A helical minibinder against a Prosthecobacter polysaccharide export protein

The target is a polysaccharide biosynthesis/export family protein from Prosthecobacter sp., possibly a single domain of it.

Target sequence: MAQSAEKGGGVSPDYQIREGDTVQVSVFDEPELAAGGRVRKDGTIQCPLIGSVKIQGLSQMSAARLIEAEYRKDYLVHPEVNLFISQFSVQRITILGQVQRPGSHDLQAEKNLTILQVLGLAGGPTRIANLKKVLVKRVVEGREKIFKVDVQSMASGNQTMMFYVREDDVITVPESFF

Starting binder, 76 residues: ESPEEWREEFLRRLRRLRERYAGDGEAFDELIREAENPPEFEDDAAFRAWLRRLQRRLVRLKIRLRRARKKAERAQ

The site combines acidic side chains (Asp29, Glu30, Glu32, Asp74), nonpolar surface (Leu33, Leu49, Tyr75, Leu76, Val77) and the backbone running from Arg72 to His78. The binder meets it with its first and third helices. All structures and binding effects described here are computed, and none is measured. Each step makes one swap in the current lead, the best design so far.

The first step is Glu9Ser, in the binder's first helix, where the glutamate rests against the target's Val77. The variant's engagement with the target is predicted to fade. No reliable bound arrangement emerges. Glutamate's methylene groups can cover a nonpolar neighbor, and serine is probably too short to do so.

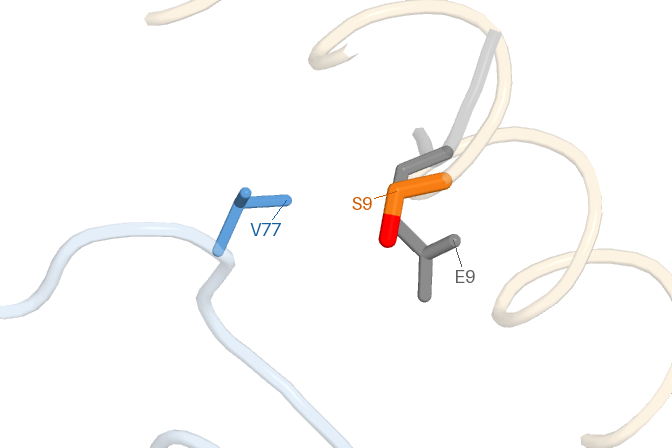
Glu9Ser beside the target's Val77, with the old side chain gray, the new one orange and target residues blue. The close-ups each come from a single predicted structure, whose polar contacts are dashed; some don't hold up in repeat predictions, and the text doesn't count them.

Phe10Leu alters the next binder residue, which only grazes Val77. The computed consequence for complex formation is negligible. Leucine grazes Val77 too, while the binder's Arg56 gains contact with Glu30 and its Gln55 loses a hydrogen bond to that residue. So marginal a contact apparently does not require a ring.

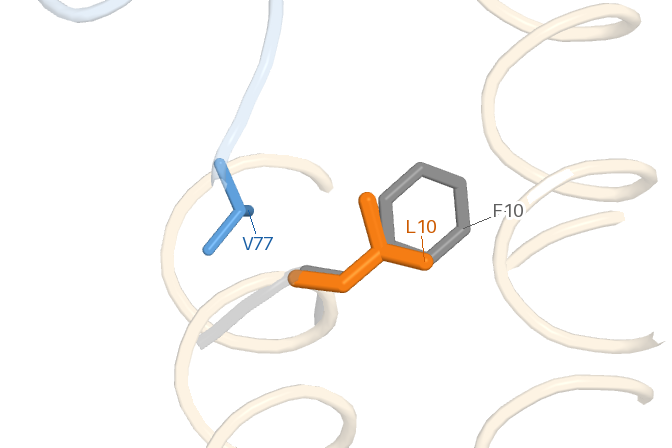
Phe10Leu near the target's Val77.

Trp6Ser replaces an indole that lies against the target's Val77 and His78. Judged against the current lead, the predicted effect is a reduction in binding. The variant cannot be placed on the target with confidence. Serine offers little surface, so the likely cause is lost cover over these two residues.

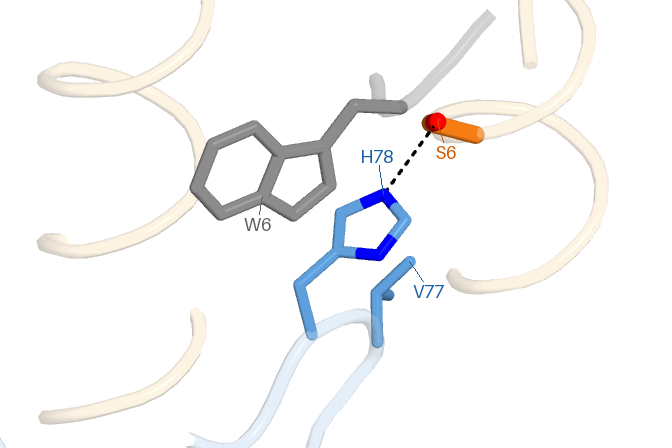
Trp6Ser with the target's Val77 and His78.

In the third helix, Arg56Tyr changes a residue that leans on the target's Asp29 and forms a salt bridge with it. Modelling suggests poorer binding. The complex has no well-defined geometry. The loop here is rich in carboxylates, and a rigid, neutral ring presumably suits it less well than a flexible cation.

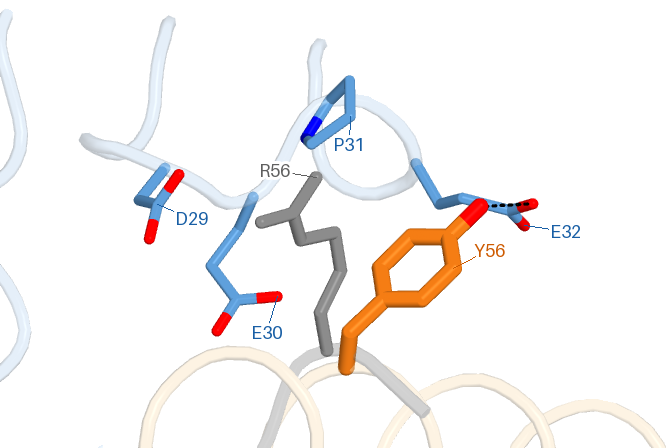
Arg56Tyr alongside the target's Asp29, Glu30, Pro31 and Glu32.

Arg52Tyr makes the same exchange one turn away, where the arginine touches the target's Phe28 and Asp29 and pairs with Glu80. Engagement is expected to remain steady. Tyrosine keeps only the contact with Phe28. Either the salt bridge contributes little or ring packing makes up for it. The swap is not retained.

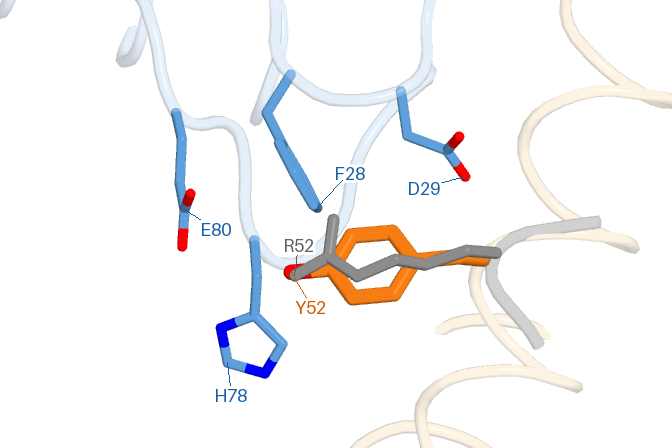
Arg52Tyr among the target's Phe28, Asp29, His78 and Glu80.

At the binder's amino terminus, Glu1Met replaces a residue that touches the target's His78 and hydrogen bonds to it. Predicted complex formation is about the same. Methionine gives up the hydrogen bond but lies against both Val77 and His78, plausibly an even trade at a mobile chain end.

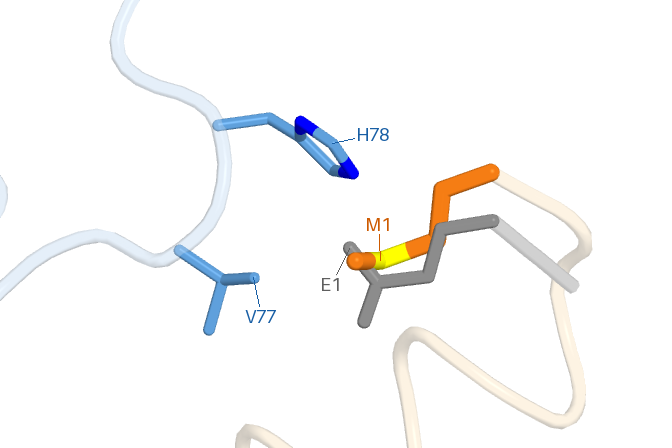
Glu1Met next to the target's Val77 and His78.

Arg13Trp concerns a first-helix side chain that hydrogen bonds to the target backbone at Arg72 and Leu76 and rests on Val77. The modelled effect is weaker binding. No dependable binding mode is found. Backbone carbonyls welcome a slender, positively charged donor, and a bulky indole probably cannot reach them in the same way.

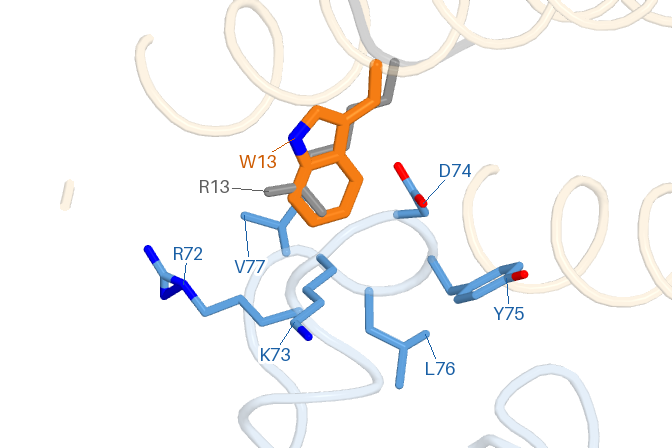
Arg13Trp facing the target segment from Arg72 to Val77.

Arg13Glu puts a carboxylate in place of the same arginine, with its backbone bonds and Val77 contact. The calculation points to poorer binding. Again the binder's placement is uncertain. Glutamate cannot donate hydrogen bonds to carbonyls and brings negative charge near the target's Asp74, which suggests that slenderness alone is not enough.

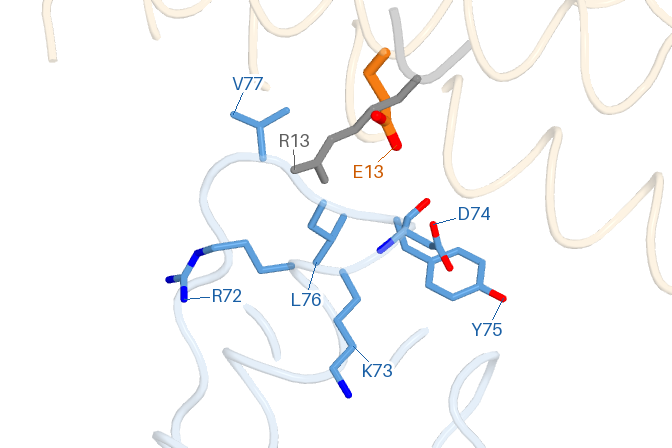
Arg13Glu facing target residues Arg72 to Val77, including Asp74.

Leu17Asn changes a first-helix residue that just brushes the target's Asp74. The variant's engagement is predicted to strengthen, and it becomes the current lead. Asparagine also makes only glancing contact with Asp74, so the contacts do not explain the gain. An amide may simply be a better neighbor for a carboxylate than a hydrocarbon is.

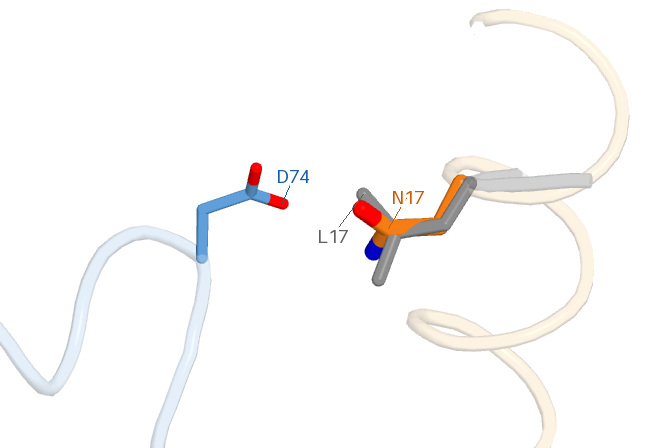
Leu17Asn near the target's Asp74.

Ile63Lys acts on a third-helix residue nestled against the target's Glu32 and Leu49. The computed consequence is a loss in binding. Yet lysine keeps the Leu49 contact and adds a salt bridge and a backbone hydrogen bond to Glu32. These contacts do not account for the loss, although the cost of desolvating a charge could offset them.

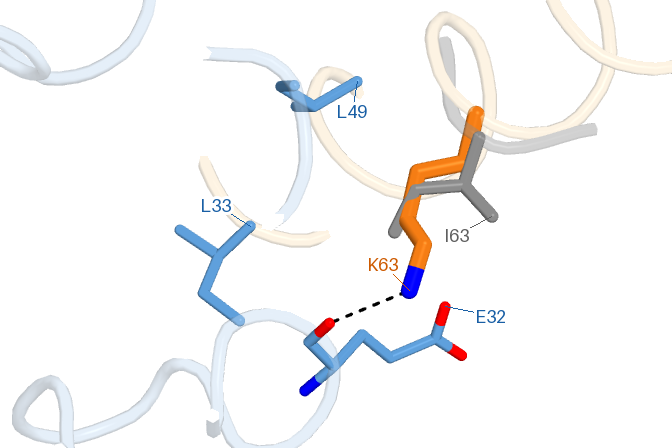
Ile63Lys with the target's Glu32, Leu33 and Leu49.

Arg16His replaces a first-helix arginine that forms a salt bridge with the target's Asp74. Against the current lead, the predicted effect is neutral. Histidine makes no lasting contact with the target. The bridge therefore seems dispensable, perhaps because the binder's Arg20 can pair with the same aspartate.

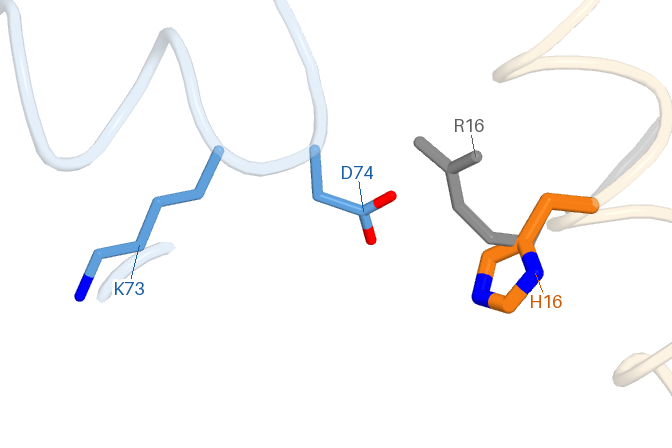
Arg16His near the target's Lys73 and Asp74.

Gln55Leu changes a third-helix residue that, in the starting complex, touches the target's Leu76 and hydrogen bonds to Glu30 and the backbone of Val77. Modelling suggests far poorer binding. The variant has no credible docked position. Leucine is similar in size but cannot form hydrogen bonds, so it would probably cover polar target groups while leaving them unpartnered.

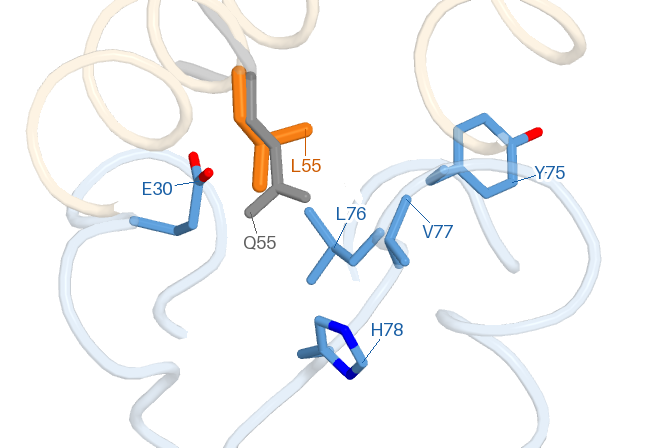
Gln55Leu, with the variant laid onto the earlier design's pose, among the target's Glu30 and Tyr75 to His78.

Arg20Lys exchanges the first-helix cation that pairs with the target's Asp74. Engagement likely holds steady in the model. Lysine preserves the salt bridge, and the binder's Lys62 gains a hydrogen bond to the Asp74 backbone. Either cation appears adequate, and the current lead keeps its arginine.

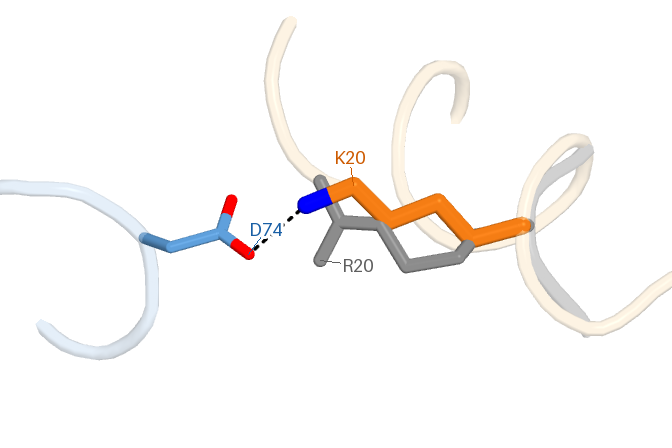
Arg20Lys with the target's Asp74.

Trp6Phe returns to the indole lying on the target's Val77 and His78. A gain in complex formation is predicted, and the swap joins Leu17Asn in the current lead. Phenylalanine keeps both contacts. Elsewhere on the binder, Arg13 now touches Arg72 and Asn17 hydrogen bonds to the Asp74 backbone, while Gln55 loses its bond to Glu30. Taken with the serine result, this suggests that the position needs a sizeable nonpolar face, and that the smaller ring lets the helix settle more favorably.

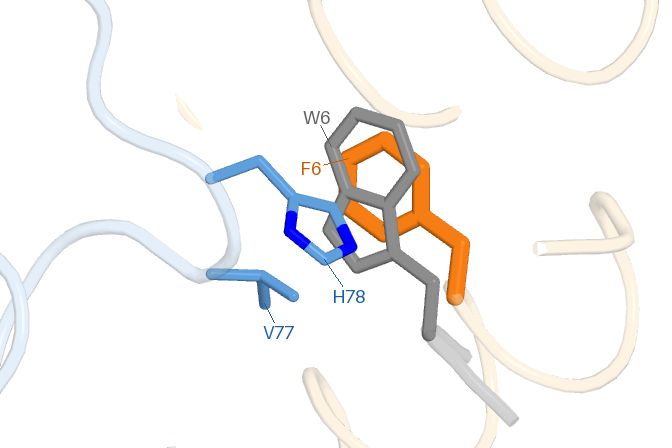
Trp6Phe against the target's Val77 and His78.

Arg16Met alters an arginine that, in the current lead, only skims the target's Lys73. The expected effect on binding is neutral. Methionine finds no persistent partner. The binder's Lys62 gains a salt bridge with Asp74, while the new contacts of Arg13 and Asn17 lapse. As with histidine, position 16 seems to matter little, and the swap is set aside.

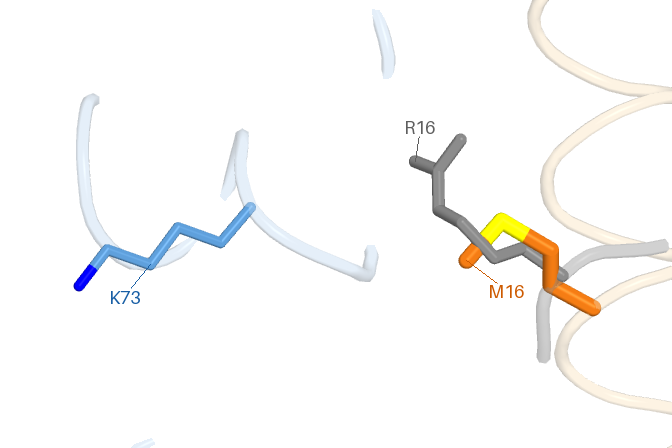
Arg16Met near the target's Lys73.

Arg13Lys revisits the arginine that bonds to the target backbone at Arg72 and Leu76 and now touches Arg72 and Val77. The calculation indicates better binding, and this variant becomes the current lead. Lysine keeps the Arg72 backbone bond and lies along Asp74, Tyr75, Leu76 and Val77. In the third helix, Arg52 trades its Phe28 contact for a salt bridge with Asp29, and Val59 reaches Glu30. Lysine retains the flexible, cationic donor that tryptophan and glutamate lack, and its smaller tip probably fits the segment more closely than arginine's.

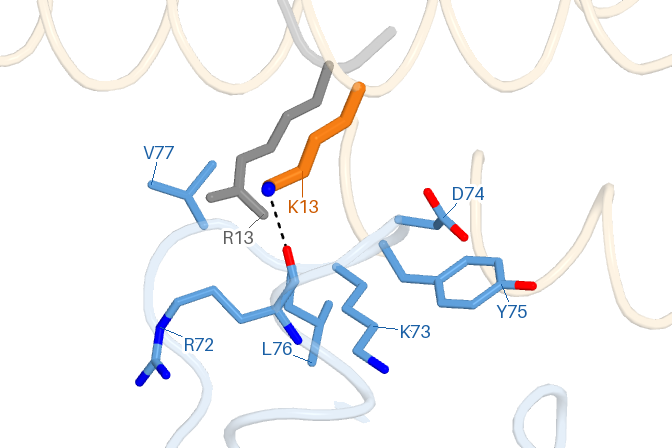
Arg13Lys along the target segment from Arg72 to Val77.

Ile63Lys is now made in this newer background, again replacing the isoleucine that contacts the target's Glu32 and Leu49. Predicted engagement remains about the same, so isoleucine stays. Lysine makes the same salt bridge, backbone bond and Leu49 contact as before, and the binder's Val59 loses touch with Glu30. The earlier penalty may depend on the rest of the design, but in neither background do the added polar contacts bring a predicted gain.

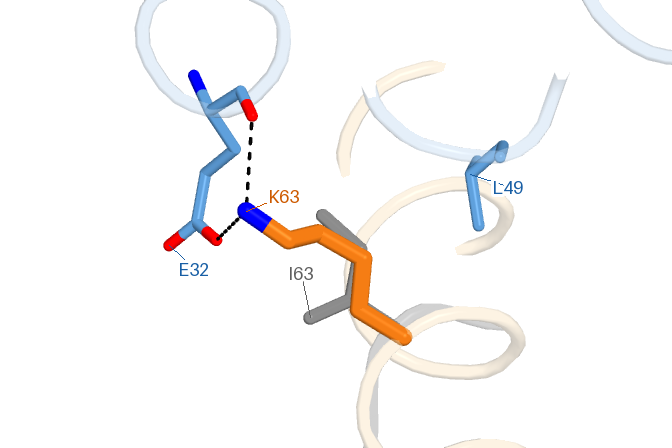
Ile63Lys with the target's Glu32 and Leu49.

The best design overall is Trp6Phe/Arg13Lys/Leu17Asn. It is predicted to bind far better than the starting binder, and its interface is modelled with confidence.

Final sequence: ESPEEFREEFLRKLRRNRERYAGDGEAFDELIREAENPPEFEDDAAFRAWLRRLQRRLVRLKIRLRRARKKAERAQ

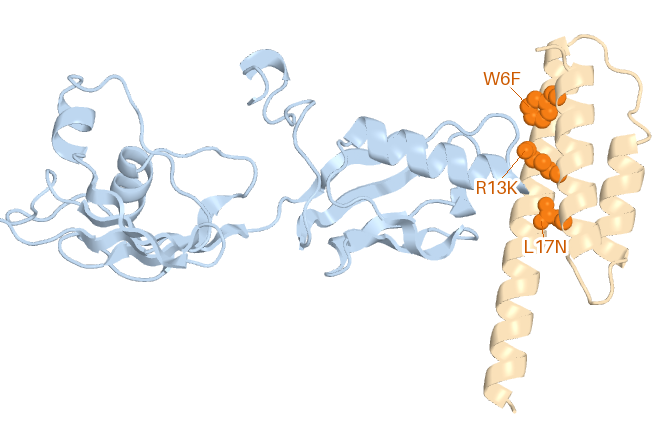
The final complex, with the target pale blue, the binder pale orange and the side chains that differ from the start as orange spheres.

For this target, the predictions favor a binder that covers Val77 and His78 while satisfying the backbone beside them. On the first helix, that means an aromatic ring at position 6, preferably phenylalanine, and a side chain with glutamate's reach at 9. Position 13 calls for a flexible cation directed at the Arg72 backbone, with lysine ahead of arginine, and asparagine is preferred to leucine at 17, near Asp74.

On the third helix, the predictions favor glutamine at 55, bonded to the Val77 backbone, and arginine at 56, paired with Asp29. Isoleucine at 63 does at least as well as lysine against Glu32 and Leu49. The binder's Val59, Arg60, Lys62 and Arg66 complete this face, though their preferences are untested. Positions 1, 10, 16, 20 and 52 tolerate the swaps tried.

The modelled choices to avoid are serine at 6 or 9, a bulky ring or an acid at 13, tyrosine at 56 and, most of all, leucine in place of the amide at 55. In these predictions, an extra salt bridge offers less than a well-fitted side chain that meets the target's backbone.